# Mutating a nanobody against a DUF192 protein

The target was a DUF192 domain-containing protein from Desulfallaceae.

Target sequence: MLAGNLLLLNKSRDTVIGDRVLLAGTFAQRLRGLWGLDRDDFPAGSALVIAPCKQVHTWFMRFPIDVLFVDQDGLVLKVVPCLQPYRISPYLKRARMVIELPPGTIGETGTAENDVLNISDRR

Starting nanobody, numbered sequentially rather than by an antibody scheme: EVQLQASGGGLVQAGGSLRLSCAASRSILSLFDVGWYRQAPGKQRELVASIDIDGSTNYPDSVKGRFAISRDNAENTVYLQMNSLKPEDTAVYYCNTGSGKIFDFWGQGTQVTVSS

In silico complex, binder last:
Amino acid sequence: MLAGNLLLLNKSRDTVIGDRVLLAGTFAQRLRGLWGLDRDDFPAGSALVIAPCKQVHTWFMRFPIDVLFVDQDGLVLKVVPCLQPYRISPYLKRARMVIELPPGTIGETGTAENDVLNISDRR
Amino acid sequence: EVQLQASGGGLVQAGGSLRLSCAASRSILSLFDVGWYRQAPGKQRELVASIDIDGSTNYPDSVKGRFAISRDNAENTVYLQMNSLKPEDTAVYYCNTGSGKIFDFWGQGTQVTVSS
Repeated sequence: MLAGNLLLLNKSRDTVIGDRVLLAGTFAQRLRGLWGLDRDDFPAGSALVIAPCKQVHTWFMRFPIDVLFVDQDGLVLKVVPCLQPYRISPYLKRARMVIELPPGTIGETGTAENDVLNISDRR
Repeated sequence: EVQLQASGGGLVQAGGSLRLSCAASRSILSLFDVGWYRQAPGKQRELVASIDIDGSTNYPDSVKGRFAISRDNAENTVYLQMNSLKPEDTAVYYCNTGSGKIFDFWGQGTQVTVSS
């Protein structure tokens, strides 16, 4: 899982969605996701970017998450706030990645469908 | 920390060939779409080749038939073969993951100069 000084930005609203961004690109990383973590292991400012990805599940999750479906250009296709454990998200053919966030992040940042996101090195 | 290093540029006569390489500090290039971009002075950065995770490639008309992108997962490297080079191809060349719009990992590019 790729970690580091990454920021998840909402360019449409000039907000920071996350400053502890993880990239999950391998098959094992994508399958595992946030499996087995507690709420305190995924605090405000956390974000898990799963790519490539068009659908997620919350099997073995211990807390709900906010979910963003994003295309290859950073366009938010769908927001799913507060996806409960042991659920399966919608499948979105156009999605290139899914971003999992602590619950309430969508509401707190005002992130909405058709917003444009960016992932950059923290400076 | 993600770093994308483009290399292989240089000075070449018109009609010549160059092969550019894109390597990452981590094994991420096999997992994402990868694009080659170029930027000439005073111009916007433009896509010149892309390869998706399934191996499908795409090129703008300006380079189609002359440029070829390929991926070597064993070496975690993406290549751009540039043939029949023209002075108009002179630019700094960059690689990036995804569409180049969501990931801001541009790094340093490699200069390609095509002389008449």

Every structure and every effect on binding here was a prediction, not a measurement.

## Mutant 1

We begin with glutamate in place of the binder's Asp33 in CDR1 and leucine in place of Gly98 in CDR3, a pair the calculation strongly disfavored. Asp33 had formed a salt bridge with target Arg96, while Gly98 had no steady partner. Glutamate kept the charge, yet the mutant could not be placed reliably, so either mutation might have been responsible.

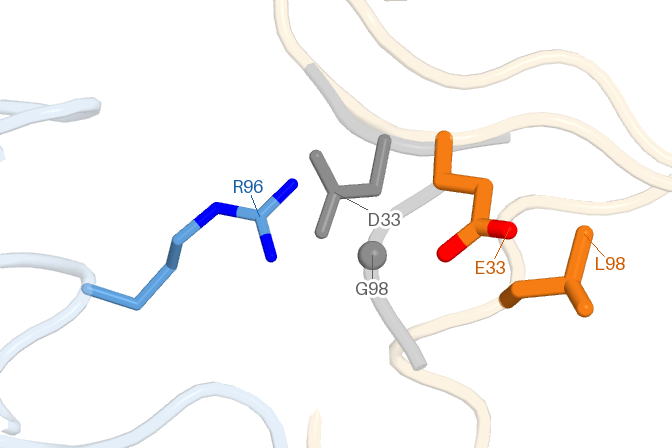
Glu33 and Leu98 with target Arg96, showing old side chains in gray, new ones in orange and target residues in blue. Throughout, dashed lines are the polar contacts of just the one model drawn; the discussion ignores those that don't recur across predictions.

## Mutant 2

Tyrosine in place of Leu31 in CDR1, with methionine in place of Ile102 in CDR3, left the calculation indifferent. Leu31 had touched target Gly25, and the larger ring also reached Thr26 and Pro52. Met102 kept isoleucine's backbone hydrogen bonds to target Asn118 and Ile119, trading packing on Asn118 for Val70 and Leu117. Both positions apparently had room, but the starting sequence remained the working design.

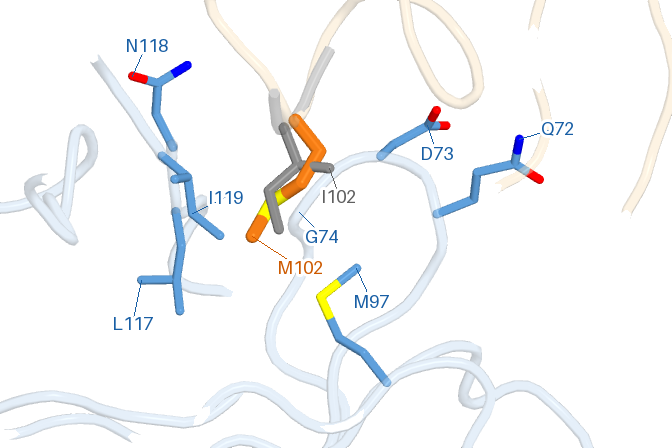
Met102 among target Gly74, Met97, Leu117, Asn118 and Ile119.

## Mutant 3

Tryptophan in place of Leu31 and glycine in place of Phe105 in CDR3 were heavily disfavored. Phe105 had rested on the target's strand residues Leu6 and Ile119. Glycine left no side chain to cover them, which may explain why no dependable complex emerged, though tryptophan's bulk could also have mattered.

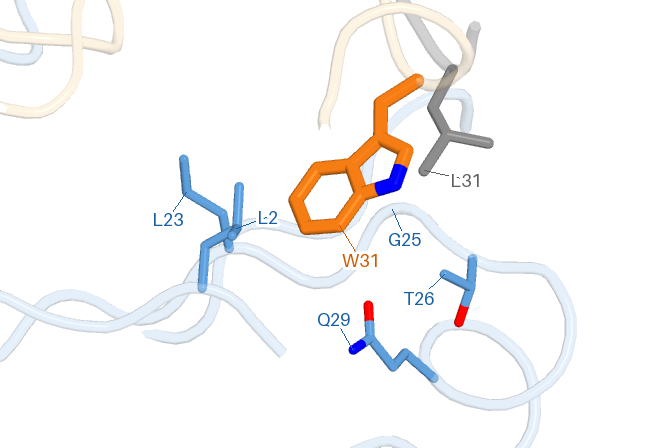
Trp31, overlaid on the earlier pose, with target Leu23, Gly25 and Thr26.

## Mutant 4

Next came tyrosine in place of Asp33 and methionine in place of Asp104 in CDR3, and the calculation came down hard against them. Asp104 had packed on target Ser120 and made a backbone-to-backbone hydrogen bond with Ile119. The mutant lacked both negative charges, and its position on the target was uncertain.

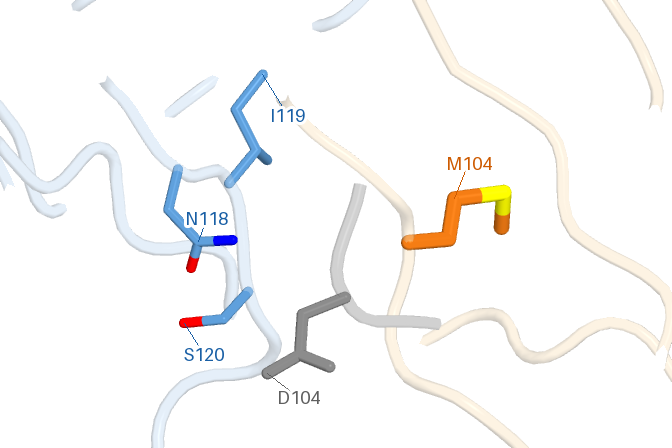
Met104, overlaid on the earlier pose, with target Asn118, Ile119 and Ser120.

## Mutant 5

With threonine in place of Ile28 in CDR1 and glutamine in place of Asp104, the design was again strongly disfavored. Threonine offered less hydrophobic surface to Ile28's partner, target Leu2. Glutamine could in principle have kept the backbone bond to target Ile119, so the old contacts did not fully explain the unresolved complex.

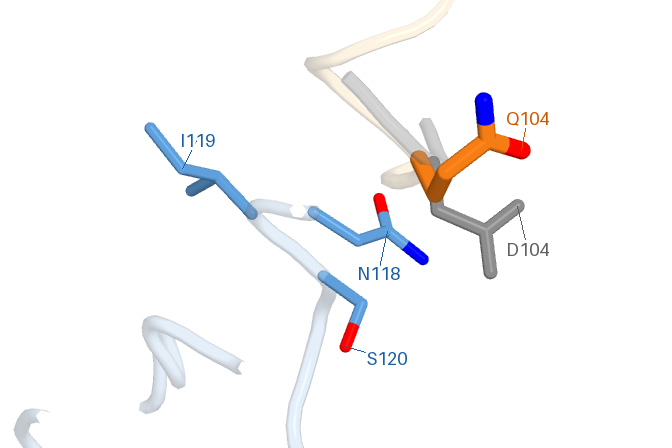
Gln104 with target Asn118, Ile119 and Ser120.

## Mutant 6

The calculation plainly disfavored asparagine in place of Ile28 together with isoleucine in place of Leu31. These CDR1 residues had leaned on target Leu2 and Gly25, both in loops. One turned polar and the other branched nearer its backbone, and either might have unsettled the fit, which could no longer be modelled reliably.

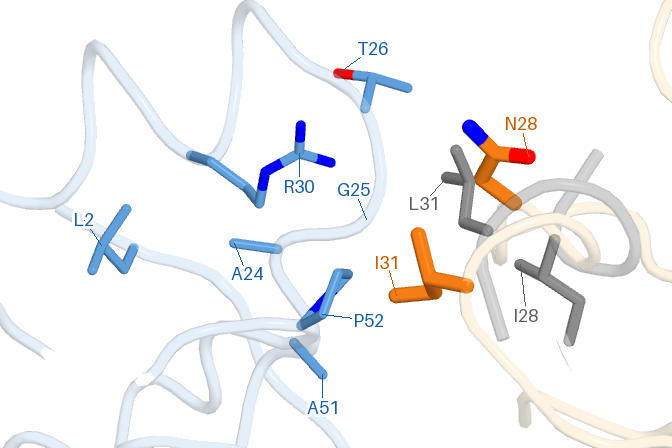
Asn28 and Ile31 with target Leu2, Gly25 and Thr26.

## Mutant 7

Alanine in place of Asp33 and isoleucine in place of Asp52 in CDR2 were clearly disfavored. Asp33 had paired with target Arg96, and Asp52 had just grazed it. Removing both acids near that positive charge plausibly contributed to the uncertain placement.

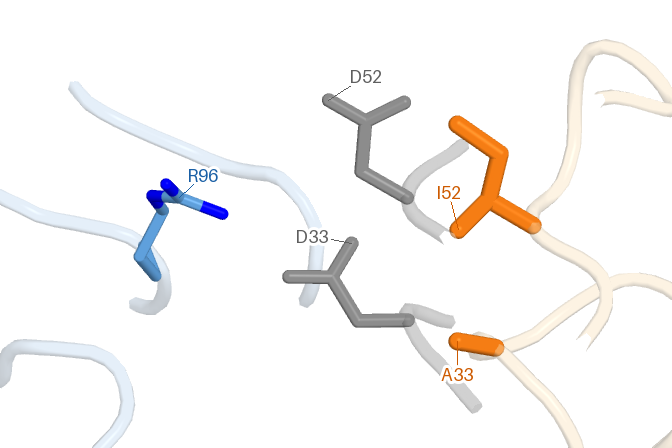
Ala33 and Ile52 with target Arg96.

## Mutant 8

Tyrosine in place of Ser99 and serine in place of Asp104, both in CDR3, were disfavored by a wide margin. Little Ser99 had hydrogen-bonded to a target loop, at Asp73 and the backbone of Gln72. A ring may have been too large there, but no trustworthy structure showed it, and Asp104 had changed too.

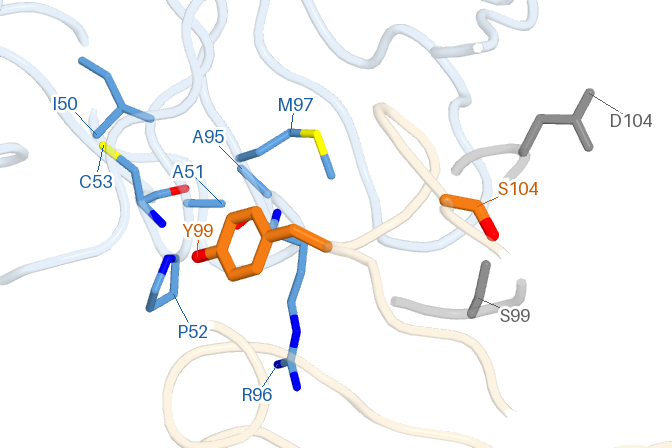
Tyr99 and Ser104, overlaid on the earlier pose, with target Pro52, Arg96 and Met97.

## Mutant 9

The calculation sharply disfavored glutamine in place of Lys101 with serine in place of Phe103. In CDR3, Lys101 had made a salt bridge to target Asp73, and Phe103 had covered target Met97 and Ile119. Giving up a charge and a hydrophobic ring together presumably explained why the binder found no definite seat.

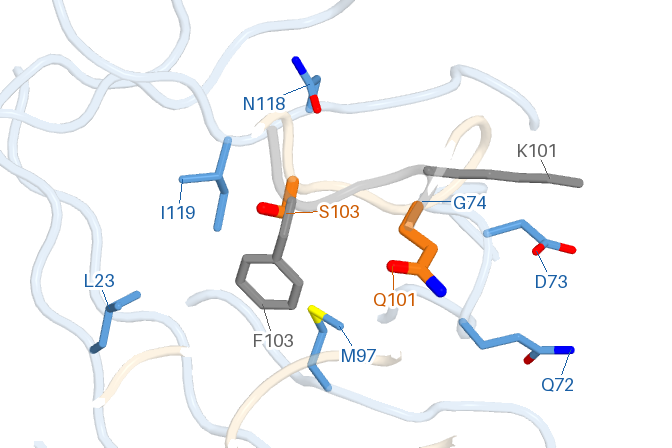
Gln101 and Ser103 with target Asp73, Met97 and Ile119.

## Mutant 10

Tryptophan in place of Phe103, alongside alanine in place of Asp104, was also strongly disfavored, with no credible complex. Tryptophan preserved an aromatic face for target Met97 and Ile119, so the trouble could have been its size or the loss of aspartate beside target Ser120.

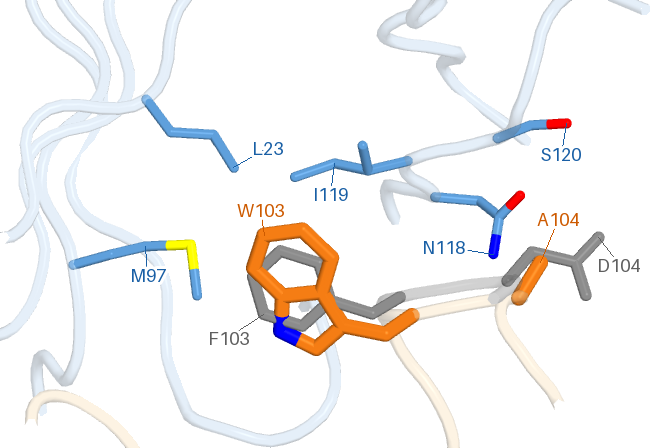
Trp103 and Ala104 with target Met97, Ile119 and Ser120.

## Mutant 11

Phenylalanine in place of Ser99 and isoleucine in place of Phe103 left the design heavily disfavored and its placement unclear. Phenylalanine had no hydroxyl for target Gln72 and Asp73, while isoleucine lacked a flat face for Met97 and Ile119. Hydrophobicity alone did not seem sufficient.

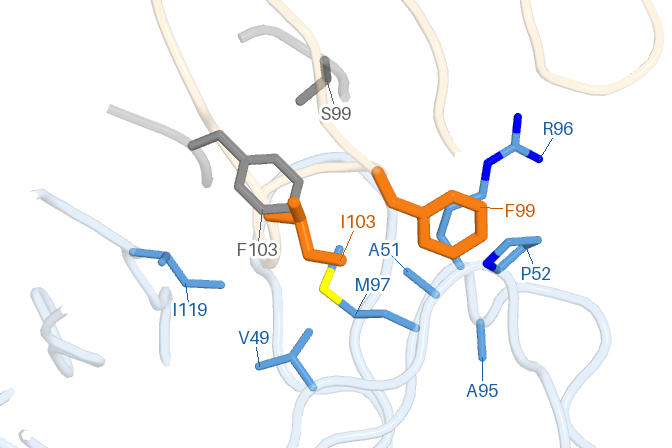
Phe99 and Ile103, overlaid on the earlier pose, with target Arg96, Met97 and Ile119.

## Mutant 12

Arginine in place of Leu31 and asparagine in place of Ser99 were plainly disfavored by the calculation. Arginine brought charge to a packing site at target Gly25, and asparagine changed the reach of the polar group facing target Asp73. Without a reliable structure, both remained suspects.

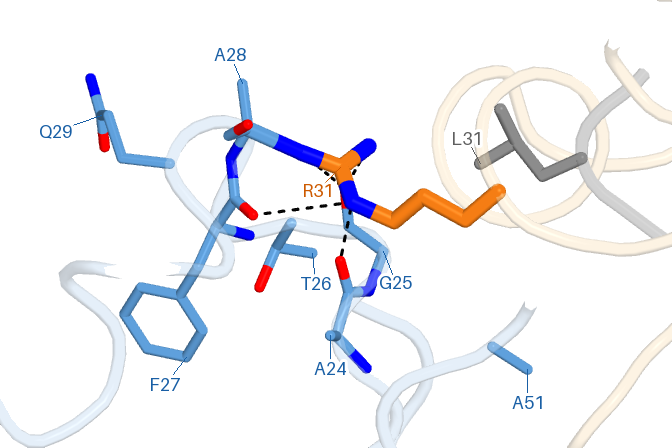
Arg31 with target Ala24, Gly25, Thr26 and Ala51.

## Mutant 13

Valine in place of Phe32 in CDR1 and leucine in place of Phe103 were clearly disfavored too. The rings had lain against target Ala51 and against Met97 and Ile119, respectively. Smaller side chains may have filled those spaces poorly, though the modelled complex was too uncertain to tell.

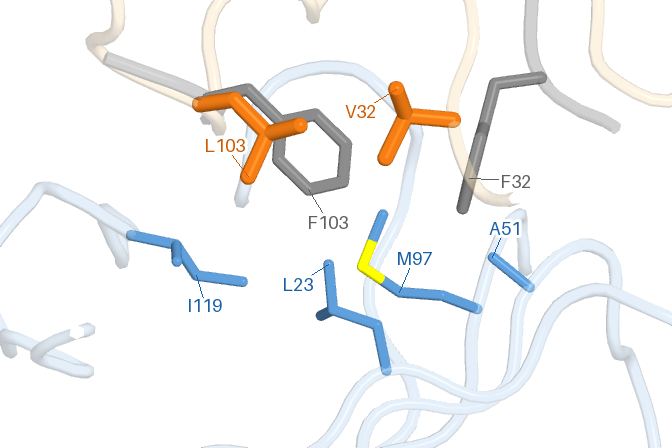
Val32 and Leu103 with target Ala51, Met97 and Ile119.

## Mutant 14

For glycine in place of Asp52 and threonine in place of Asp104, the calculation was strongly unfavorable, and the binder's position was indeterminate. Asp52 had only brushed target Arg96, so suspicion fell more on Asp104, beside target Ser120, although glycine could have loosened CDR2.

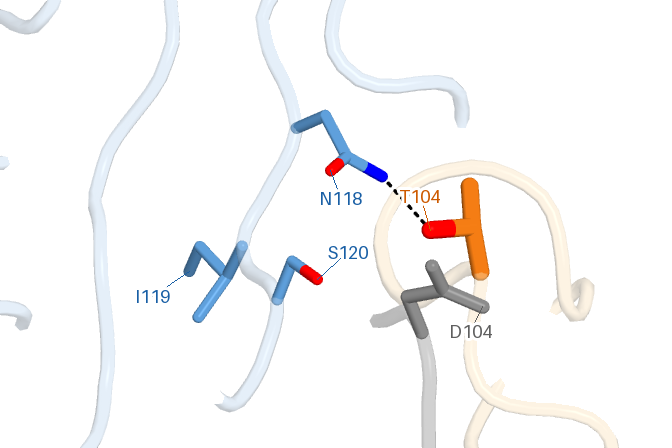
Thr104 with target Asn118, Ile119 and Ser120.

## Mutant 15

Valine in place of Ser99 and valine in place of Ile102 were severely disfavored, yielding no convincing arrangement. The first removed the hydroxyl facing target Gln72 and Asp73. The second shortened a side chain nestled among target Gly74, Met97 and Ile119, perhaps leaving a gap.

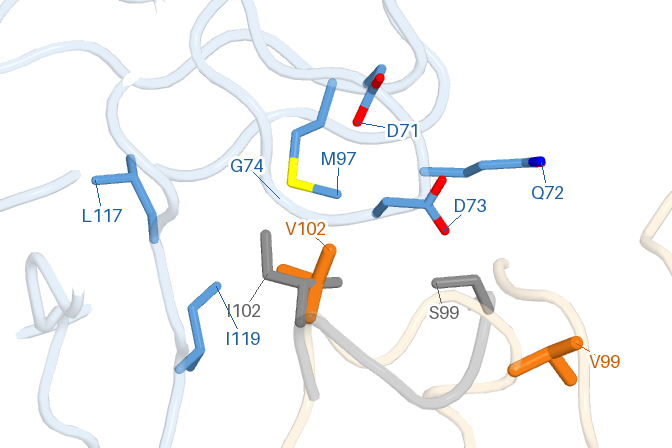
Val99 and Val102 with target Gln72, Asp73, Met97 and Ile119.

## Mutant 16

Tyrosine in place of Asp33 with isoleucine in place of Phe105 was neither favored nor disfavored, so the working design stayed. Tyr33 lost the salt bridge to target Arg96 and found no steady partner. Ile105 kept target Leu6 and Ile119 and added Asp121. The binder shifted, its Lys101 gaining a backbone bond to target Gln72 as its Ser99 let go of that residue. The Asp33 bridge thus seemed dispensable here, which pointed toward Asp104 as the problem in mutant 4.

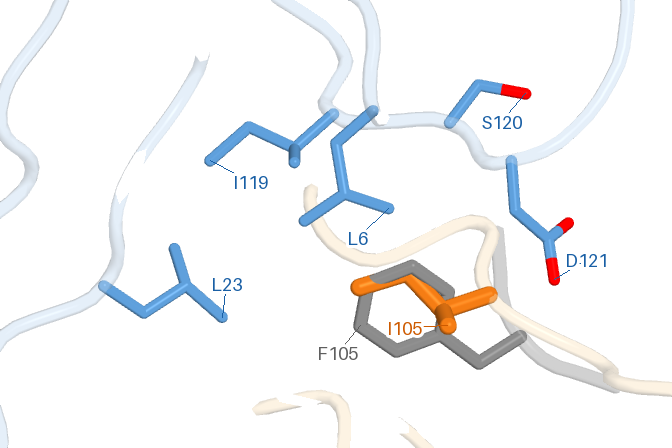
Ile105 with target Leu6, Ile119 and Asp121.

## Mutant 17

Glycine in place of Lys101 and glycine in place of Asp104 were plainly disfavored. The side chains that had met target Asp73 and Ser120 were gone, and a floppier CDR3 may have contributed to the ill-defined complex.

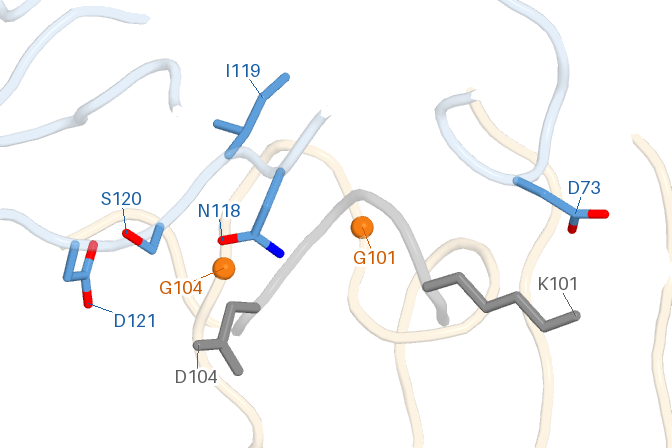
Gly101 and Gly104, overlaid on the earlier pose, with target Asp73, Ile119 and Ser120.

## Mutant 18

Methionine in place of Leu31 and phenylalanine in place of Ile102 were clearly favored by the calculation, and this mutant became the working design. Where leucine had touched only target Gly25, flexible Met31 also lay against Leu23, Ala24, Val49 and Ala51, and its backbone hydrogen-bonded to Arg96. Phe102 extended isoleucine's packing to target Leu8 and Leu117, keeping the backbone bond to Ile119 but losing the one to Asn118.

The binder shifted, and CDR1 released target Leu2. Fuller hydrophobic coverage probably outweighed the losses, though neither mutation could be credited alone.

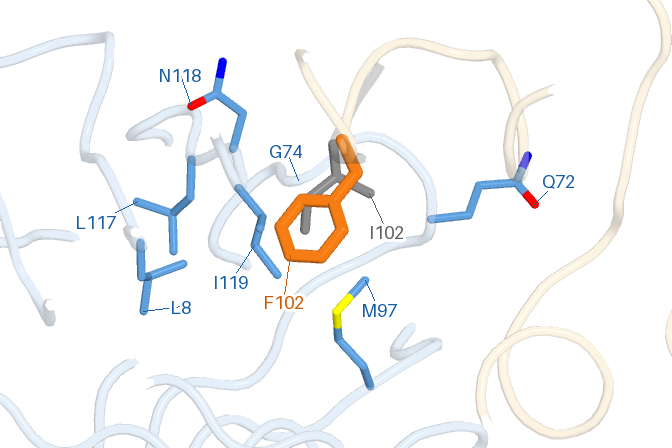
Phe102 among target Leu8, Gly74, Met97, Leu117 and Ile119.

## Mutant 19

On that background, arginine in place of Ser30 in CDR1 and leucine in place of Phe105 were strongly favored, and both were kept. Ser30 had touched target Gly25, whereas the longer Arg30 lay against Thr26. Leu105 retained phenylalanine's contacts with target Ser120 and Asp121 but gave up Leu6 and Ile119.

Elsewhere, the binder's Asp52 gained a salt bridge to target Arg96, while its Ser27 and Asp104 lost hydrogen bonds to target Gln29 and Asn118. The new bridge may have helped, but the contacts did not readily explain so large a gain.

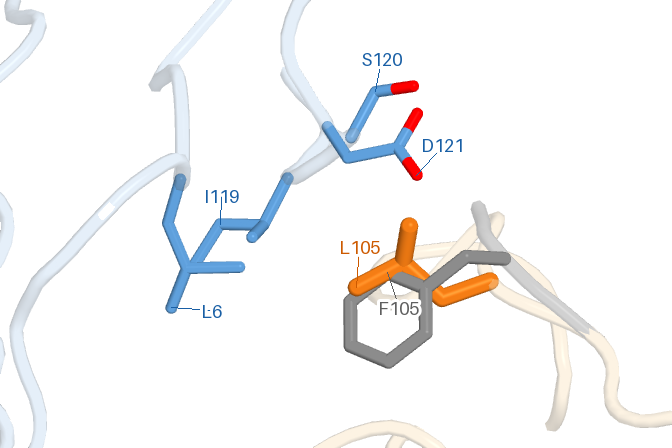
Leu105 with target Leu6, Ile119, Ser120 and Asp121.

## What the predictions favored

The best design, carrying Arg30, Met31, Phe102 and Leu105, had a confidently predicted interface and was strongly favored over the start.

Final sequence: EVQLQASGGGLVQAGGSLRLSCAASRSILRMFDVGWYRQAPGKQRELVASIDIDGSTNYPDSVKGRFAISRDNAENTVYLQMNSLKPEDTAVYYCNTGSGKFFDLWGQGTQVTVSS

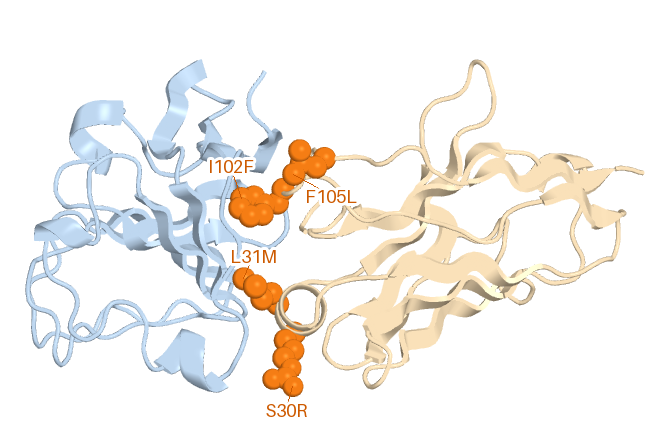
The final complex, with the target pale blue, the binder pale orange and side chains differing from the start as orange spheres.

So what did this target want? The predictions favored a CDR3 whose backbone bonded to target Ile119 at binder positions 102 and 104, with aromatic rings at 102 and 103 covering that region and a hydrophobic residue at 105. In CDR1 they favored flexible Met31 across the target's Leu23, Val49 and Ala51, with Phe32 beside it and Arg30 on target Thr26. Polar partners completed the interface: the binder's Ser99 and Lys101 for target Asp73, and its Asp52 for target Arg96.

The predictions argued against replacing the binder's Ser99, Lys101, Phe103 or Asp104, stripping the side chain from 105, or removing the acids at 33 and 52 together. Because mutations always came in pairs, these were cautions about combinations, not verdicts on single residues.